How does a nanobody grip a stretch of β-strands and loops where oily side chains lie among both acidic and basic ones? It must cover the nonpolar patches without stranding a charge or bringing like charges together. The target here is a bacterial cupin type-2 domain-containing protein. All structures and binding changes below come from a computational model, and none was observed experimentally.

Target sequence: MTEGAMRLQAMATLLMENDRVRVWRYDFEPGAETGWHVHGHEYVITTLTDCALVLELPDGERRESFIPSGSAYSRPKGTEHNVINGGPAPMSFVEVELKDA

Starting nanobody: QVQLQESGGGLEQAGDSLRLSCAASGLTFDQVIDGWFRQAPGKEREFVAYIRRSDGSTYYTNSVKGRFTISRDNAKNTVYLQMNSLKPEDTAVYYCARAGRSRDSSGPPSDFYWGQGTQVTVSS

Here is the predicted structure of the unmutated complex.
């Protein structure tokens, strides 16, 4: 039997959805990750905690970012990445997908 | 504009203590955190500790809790990492870093400002 570290997964919770938006809350223990994914919509992130991100990007690129609690930013449709809590504390953010953008 | 310079790295034995310093120039105090990362040979850079500017709260990765202490001297615009009870697994290049609030709505959030790194080597 092969021994390996279990990779923690982020918890995604659907908060609301209507004709124009779908809103998720993501909660990450330290080291937890979304897994590789491609966004089907433009989306907005608003942070509920400090977020120390490690982003795994196409072509093997890896980037660290820090977004303070209470910040907001947007990302385009087609964004492709894995999002990891690279920080020492649990982190959470809200993702608002824009369905017809 | 922001320049960070680490100092204090060196060769130590397991159990020893070492203090790293990170002096900043060209900065205002509008940053939200000061932090330390480390990168061991063949591994990804990892978060070690940070201190929040607004209230002085500190956060540590589990492997250093109880052994390392981050602190900040606002008058000197300097951040410290006191490393006690060093272990061989603490061997790494240590980077200080700072982050501020991002105001860029058209691209990725603000990244860290990084120092050049200082080597810490701990022999068993």
């Amino acid at each position: 039997m092969t021994e390996g570290a279990m990779r923690l997964q982020a918890m995604a919770t659907l908060l609301m959805e209507n004709d124009r938006v779908r809103v998720w809350r993501y909660d990450f223990e330290p080291g937890a990750e979304t897994g590789w994914h491609v966004h089907g919509h433009e989306y907005v992130i608003t942070t509920l905690t400090d977020c120390a991100l490690v982003l795994e990007l196409p072509d093997g690129e890896r980037r660290e970012s820090f977004i303070p609690s209470g910040s907001a930013y947007s990302r385009p449709k087609g964004t492709e990445h894995n999002v990891i809590n690279g920080g020492p504390a649990p982190m959470s953010f809200v993702e608002v997908e824009l369905k017809d953008a | 504009q922001v320049q960070l310079q680490e100092s204090g790295g060196g060769l130590e034995q397991a159990g020893d203590s070492l203090r790293l310093s990170c002096a900043a120039s060209g900065l205002t105090f509008d940053q939200v955190i000061d932090g330390w990362f480390r990168q061991a040979p063949g591994k990804e850079r990892e978060f070690v500790a940070y201190i929040r500017r607004s209230d002085g709260s500190t956060y540590y990765t589990n492997s250093v809790k109880g052994r390392f202490t981050i602190s900040r001297d606002n008058a000197k615009n300097t951040v410290y990492l006191q490393m006690n009870s060093l272990k061989p697994e603490d061997t790494a290049v240590y980077y200080c870093a700072r982050a501020g609030r991002s105001r860029d709505s058209s691209g990725p959030p603000s990244d860290f400002y990084w120092g050049q790194g200082t080597q810490v080597t701990v022999s068993s």

Numbering runs sequentially along each chain, not by an antibody scheme. Every swap is in the binder, and each candidate is compared with the parent sequence, the best design so far.

Q: Binder Arg52, in CDR2, forms a salt bridge with target Asp50, while Ser110, in CDR3, grazes target Ser65 and Phe66. What do R52Y and S110T do?

A: The modelled interaction gets much weaker, and the parent stays. No reliable pose emerges. Tyrosine cannot supply the charge that paired with the aspartate, a plausible cause, though the threonine may contribute.

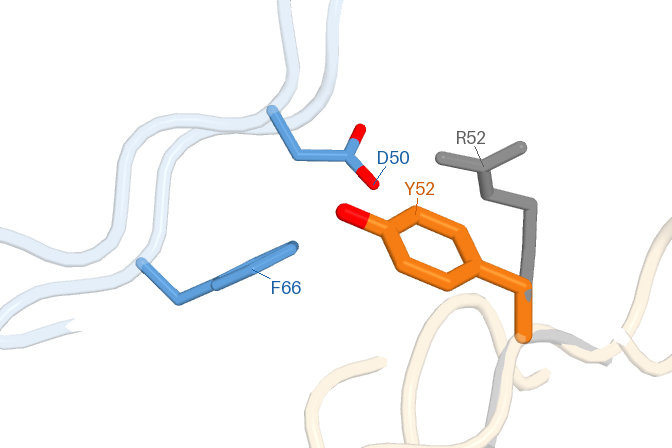
R52Y near target Asp50 and Phe66, with the variant laid onto the parent's pose (old side chain gray, new one orange, target residues blue). These views use one predicted model apiece and draw its polar contacts as dashes; the discussion ignores those that don't recur across predictions.

Q: Binder Val32, in CDR1, rests against target Phe66 and Pro68. How does V32Y fare together with S110G, at the serine that grazes the target?

A: It comes out far ahead in the prediction and becomes the parent sequence. Tyr32 meets the same partners, and the Gly110 backbone hydrogen-bonds to target Ser65. Binder Ser106 also gains a backbone hydrogen bond to target Arg75. A broad ring may cover the nonpolar patch better, and glycine may let CDR3 settle closer, but their shares cannot be separated.

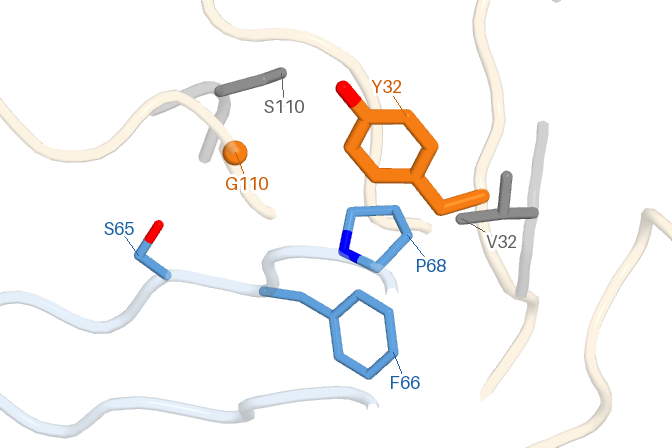
V32Y and S110G with target Ser65, Phe66 and Pro68.

Q: Binder Tyr50, in CDR2, hydrogen-bonds to target Asp50 and lies against it, Phe66 and Pro88. What follows from Y50R?

A: The swap is computed to be highly unfavorable and is dropped. The model cannot place the binder with confidence. Arginine could pair with aspartate in principle, but this spot probably needs tyrosine's particular combination of flat ring and hydroxyl.

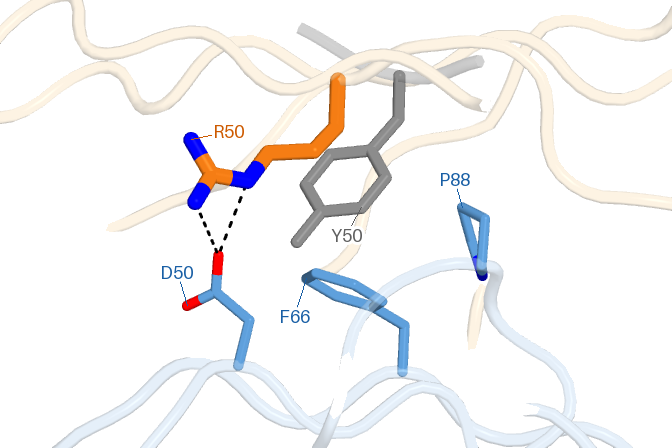
Y50R with target Asp50, Phe66 and Pro88.

Q: Binder Asp30 and Gln31, in CDR1, make no lasting contact with the target. What about D30N with Q31I?

A: The prediction is essentially unchanged, so the parent stays. Neither new side chain engages the target, which fits the neutral result.

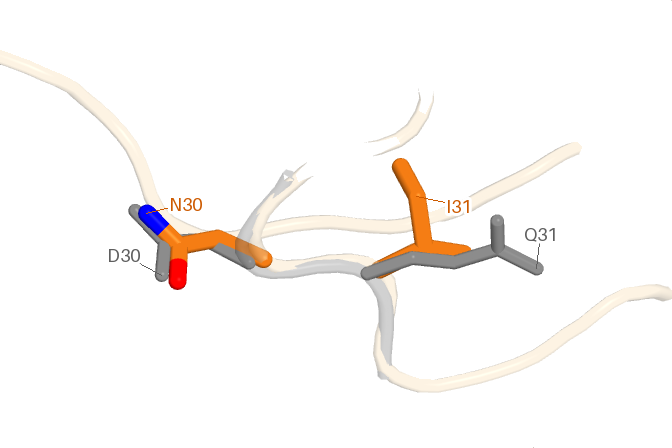
D30N and Q31I, with no target residue close enough to draw.

Q: Binder Tyr32 covers target Phe66 and Pro68, Tyr59 in CDR2 skims Asp50, Pro88 and Ala89, and Phe112 in CDR3 lies along Glu64, Ser65 and Phe66. How do Y32V, Y59L and F112V perform?

A: The candidate underperforms badly in silico and is discarded, with no dependable pose. Replacing these rings with smaller aliphatic groups likely strips away too much packing surface, though no single swap can be blamed.

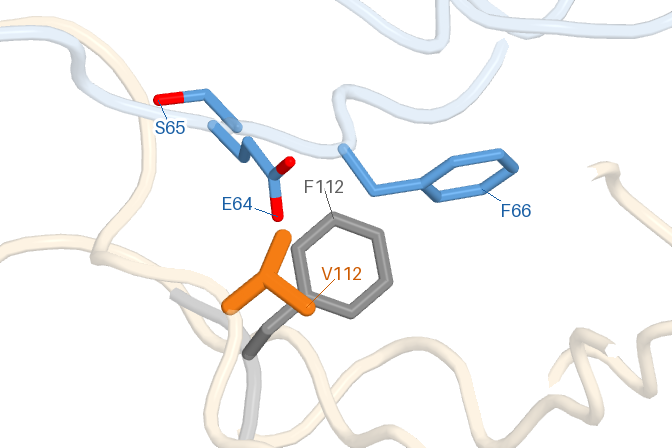
F112V with target Glu64, Ser65 and Phe66.

Q: Binder Gly107, in CDR3, only brushes target Arg63 and Arg75. What does G107D change?

A: It comes out level in the prediction and is not kept. Asp107 forms a salt bridge with target Arg75 and a backbone hydrogen bond to Arg63, but binder Ser106 loses its bond to Arg75, and some packing disappears elsewhere. Gains and losses may simply cancel.

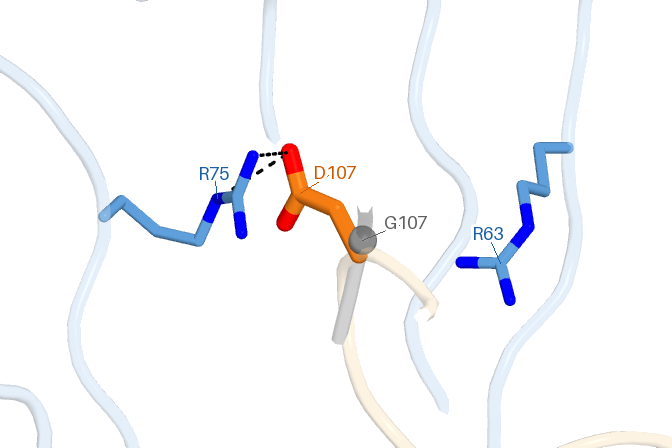
G107D with target Arg63 and Arg75.

Q: Binder Ile33, in CDR1, presses on target Phe66. What happens when I33A accompanies G107D, at the glycine beside the target's arginines?

A: The pair is expected to hurt a great deal, and the parent stands. Ala33 still touches target Phe66, but Asp107 hardly reaches Arg75, and binder Phe47 and Tyr50 lose packing around the target's Gly87–Pro88 loop. Since G107D alone is neutral, suspicion falls on alanine, which may be too small to seat the binder properly.

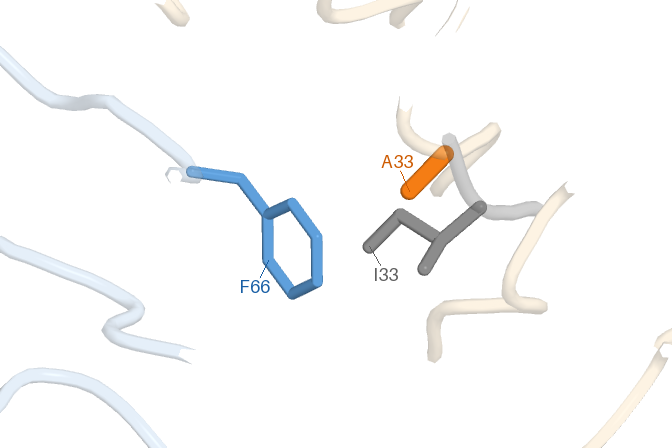
I33A with target Phe66.

Q: Binder Arg103, in CDR3, has no persistent target partner. Does R103S matter?

A: The modelled interaction holds about steady, and the swap is left behind. Ser103 likewise stays clear of the target. Nearby CDR3 contacts shift a little, but this arginine appears dispensable.

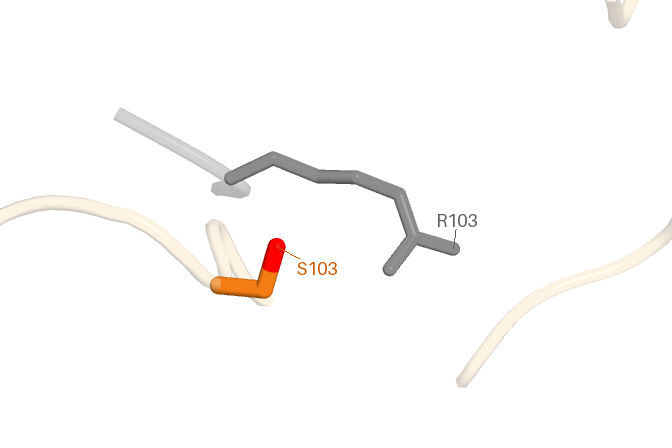
R103S, with no target residue close enough to draw.

Q: Binder Phe29, in CDR1, has no steady target contact, Gly107 brushes target Arg63 and Arg75, and Pro109, in CDR3, sits on Ile67 and Tyr73. What comes of F29V, G107D and P109E?

A: The modelled interaction gets stronger, and all three swaps enter the parent sequence. Asp107 pairs with target Arg75. Glu109 forms salt bridges with target Arg63 and Arg75, hydrogen-bonds to Ser65 and lies against Ile67. The Gly110 backbone bonds to that of target Phe66, while Val29 stays out of contact. Acids matching a basic patch are the likeliest explanation, although neither P109E nor F29V is tested alone.

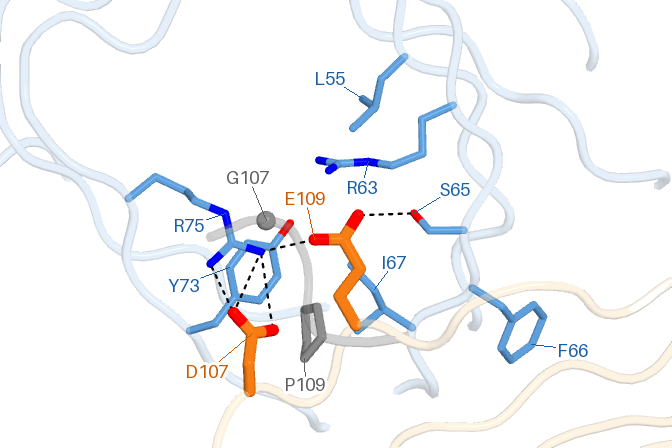
P109E and G107D with target Leu55, Arg63, Ser65, Phe66, Ile67, Tyr73 and Arg75.

Q: Binder Tyr32 covers target Phe66 and Pro68, and Ala99, in CDR3, also touches Phe66. What is the effect of Y32N and A99S?

A: This candidate falls far behind in the prediction and is set aside. Asn32 keeps both partners, but Ser99 barely reaches target Phe66, and binder Glu109 loses its hydrogen bond to Ser65. Small polar groups are probably poor company for the target's phenyl ring.

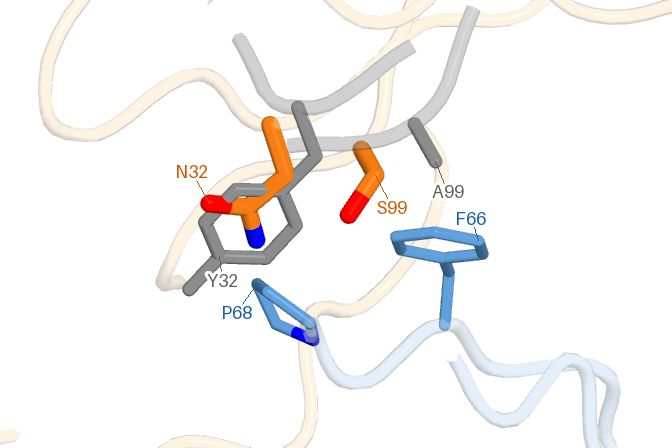
Y32N and A99S with target Phe66 and Pro68.

Q: Binder Tyr50 bonds to target Asp50 and contacts Phe66 and Pro88, while Tyr59 skims Asp50, Pro88 and Ala89. How do Y50L and Y59R turn out?

A: Together they are computed to be strongly unfavorable, and neither is kept. No trustworthy pose is found. Leucine has neither ring nor hydroxyl, which fits the earlier reading of binder position 50, but Arg59 could share the blame.

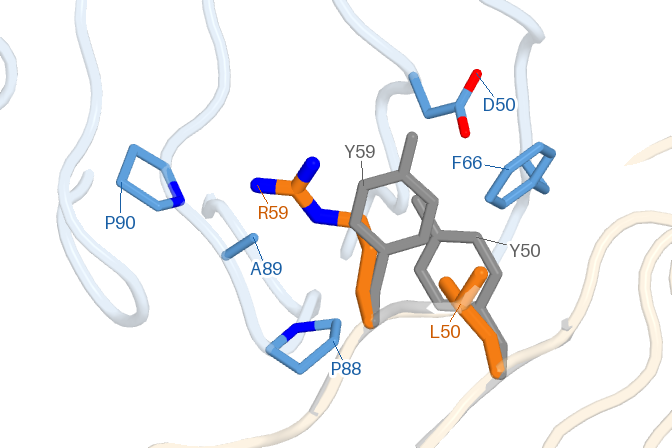
Y50L and Y59R, with the variant laid onto the parent's pose, near target Asp50, Phe66, Pro88, Ala89 and Pro90.

Q: Binder Gln31 still has no steady contact with the target. What does Q31I do on its own?

A: It outperforms the parent in silico and is carried forward. Ile31 makes no steady contact either, so the interface does not explain the gain. The same swap was neutral alongside D30N in an earlier parent, so its effect may depend on context.

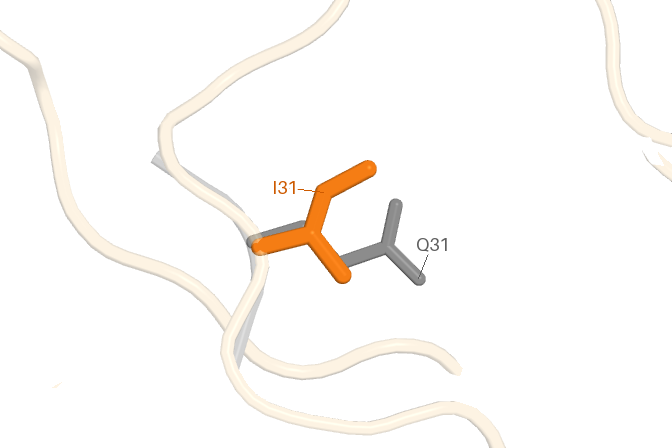
Q31I, with no target residue close enough to draw.

Q: Binder Ile33 presses on target Phe66, and Asp107 pairs with target Arg75. What results from I33L and D107R?

A: The modelled interaction weakens sharply, so the parent is retained. Leu33 still meets target Phe66, but the salt bridge at binder position 107 is gone, and Arg107 sits against target Arg63. Repulsion between like charges is a likely cost, and leucine's different branching may add to it.

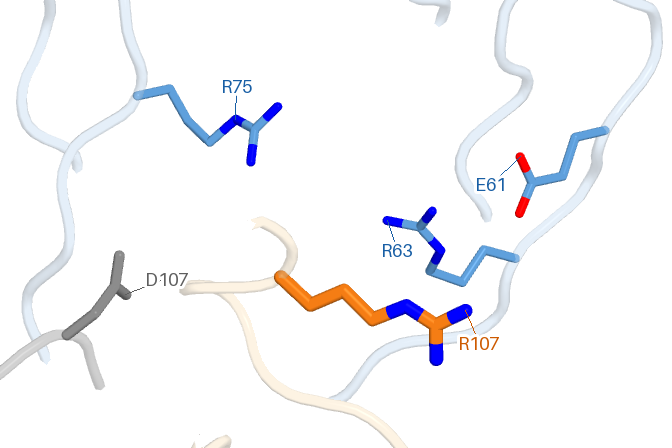
D107R near target Glu61, Arg63 and Arg75, with the old binder laid onto the new pose.

Q: Binder Tyr32 and Ile33 share target Phe66, with Tyr32 also on Pro68, and Pro108 in CDR3 nestles against target Ile67, Ser71 and Tyr73. What about Y32I, I33F and P108W?

A: The combination is expected to hurt severely and is rejected. The binder's placement becomes uncertain. Bulky rings at positions 33 and 108 may crowd the interface just as position 32 loses its own, but the causes cannot be disentangled.

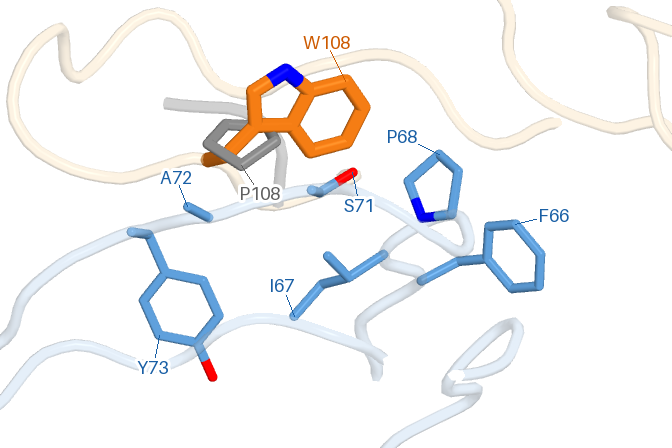
P108W with target Phe66, Ile67, Pro68, Ser71, Ala72 and Tyr73.

Q: Binder Tyr59 skims the target near Pro88, Ala99 touches target Phe66, and Gly110 bonds backbone to backbone with Phe66. How do Y59F, A99S and G110K compare?

A: They underperform by a wide margin in silico, and the parent stays. Phe59 grazes target Pro88, Ser99 hydrogen-bonds to the Phe66 backbone, and Lys110 keeps glycine's backbone bond and adds one to Ser65. However, binder Pro108 leaves target Ile67 and Ser71, and Glu109 loses its bond to Ser65. The new bonds may come at the price of a displaced CDR3.

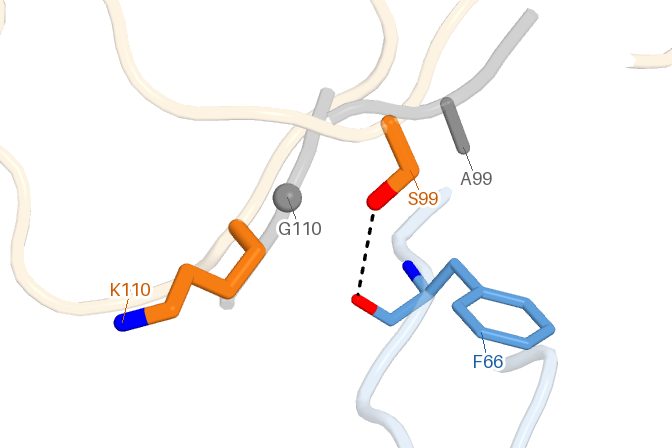
G110K and A99S with target Phe66.

Q: Binder Tyr32 covers target Phe66 and Pro68, while Glu109 engages target Ser65, Ile67 and Arg75. What do Y32I and E109P bring?

A: The candidate comes out well behind in the prediction and goes no further. Ile32 touches target Pro68 but no longer Phe66. Pro109 rests on target Tyr73 and bonds to Ser65 through its backbone, but cannot form a salt bridge. Lost ring packing and lost charge pairing could both contribute.

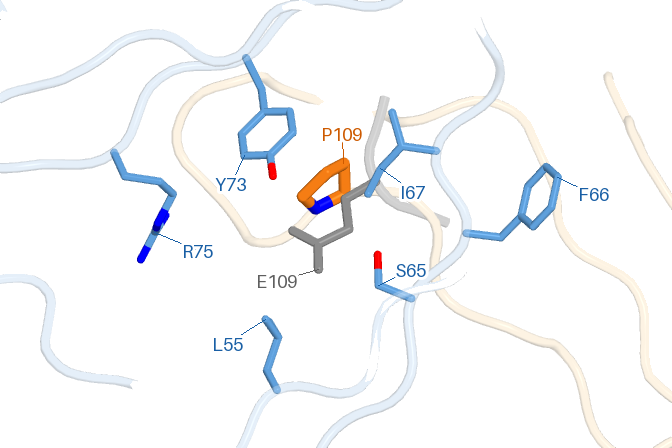
E109P with target Leu55, Ser65, Phe66, Ile67, Tyr73 and Arg75.

Q: Binder Tyr50 links target Asp50, Phe66 and Pro88, with Tyr59 skimming the same region. What happens with Y50Q and Y59M?

A: The modelled interaction gets far weaker, and both tyrosines stay. Met59 lies against target Pro88 and Ala89, but Gln50 keeps only Phe66, and binder Phe47 slips off target Ala52 and Gly87. Glutamine apparently cannot span this site as tyrosine does, though methionine's part is unknown.

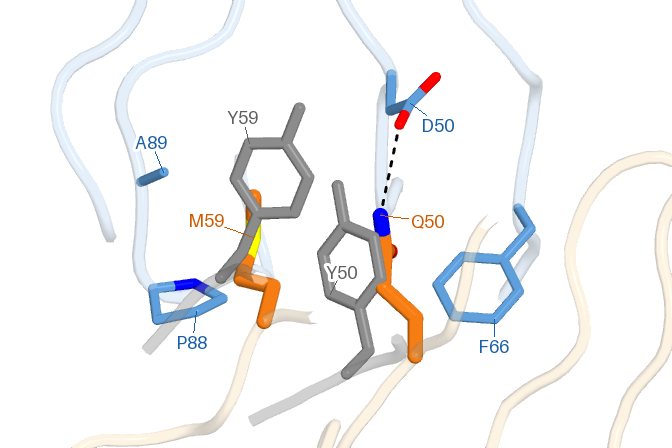
Y50Q and Y59M with target Asp50, Phe66, Pro88 and Ala89.

Q: Binder Arg52 still forms its salt bridge with target Asp50. What does R52Y do alone?

A: It is computed to be very unfavorable and is not adopted. Tyr52 leans on target Asp50 and Phe66, but the salt bridge vanishes, as does the hydrogen bond from binder Tyr50 to Asp50. Binder Phe47 also loses packing. This isolates the swap and suggests that a ring cannot compensate for depriving the aspartate of its partners.

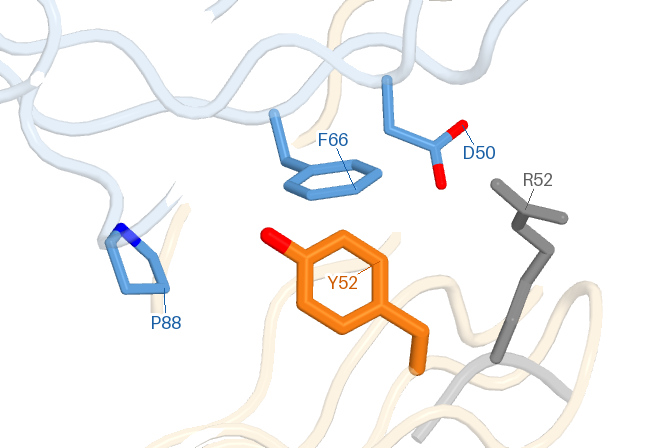
R52Y with target Asp50, Phe66 and Pro88.

Q: Binder Tyr50 and Arg52 both hold target Asp50, and Glu109 engages target Ser65, Ile67 and Arg75. How do Y50W, R52K and E109D fare?

A: They are expected to hurt greatly, leaving the parent in place. No convincing pose is obtained. Each swap preserves ring or charge, yet tryptophan lacks the hydroxyl, lysine offers different hydrogen-bond geometry, and aspartate is shorter. Shape and reach probably matter, though which swap costs most is unknown.

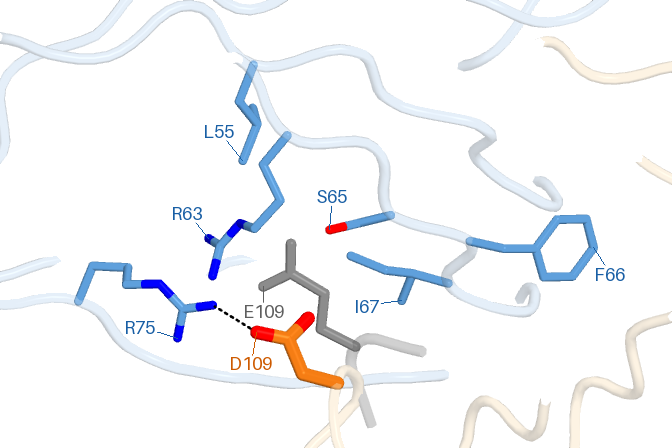
E109D with target Leu55, Arg63, Ser65, Phe66, Ile67 and Arg75.

The best design overall carries F29V, Q31I, V32Y, G107D, P109E and S110G. It comes out far ahead of the starting nanobody in the prediction, and its interface is modelled with confidence.

Its sequence is: QVQLQESGGGLEQAGDSLRLSCAASGLTVDIYIDGWFRQAPGKEREFVAYIRRSDGSTYYTNSVKGRFTISRDNAKNTVYLQMNSLKPEDTAVYYCARAGRSRDSSDPEGDFYWGQGTQVTVSS

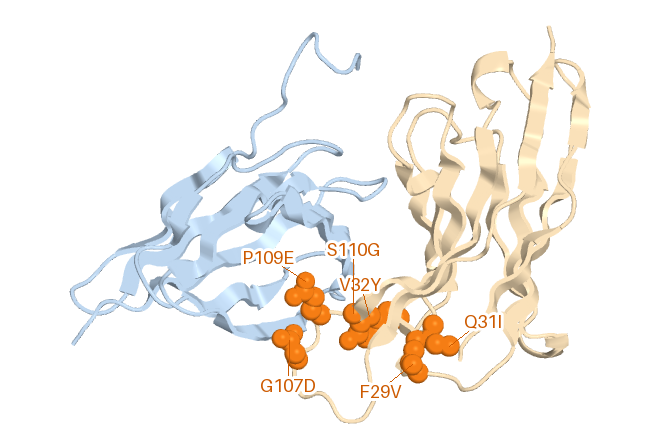
The whole final complex, with the target pale blue, the binder pale orange and the side chains that differ from the start as orange spheres.

The predictions favor a close-fitting, largely nonpolar cover over target Phe66, supplied by binder Tyr32, Ile33, Ala99 and Phe112. Beside it, target Asp50 is best served by binder Tyr50, with its ring and hydroxyl, and by positively charged Arg52. Across the site, they favor acids at binder positions 107 and 109 facing target Arg75, although Asp107 alone brings no predicted gain.

Compact residues suit the rest of that CDR3 stretch, with binder Pro108 against target Ile67, Ser71 and Tyr73, and Gly110 bonding to the Phe66 backbone. The framework takes part too, through binder Phe47 on target Ala52, Gly87 and Pro88, and Arg45 and Trp114 at target Glu64, though these positions are never varied. Binder Ile31 is favored for reasons the contacts do not reveal.

The predictions argue most directly against giving up binder Tyr50 or Arg52. With less certainty, since those swaps come in groups, they also disfavor smaller or more polar side chains around target Phe66, positive charge beside its Arg63 and Arg75, and added bulk at binder positions 33, 108 and 110.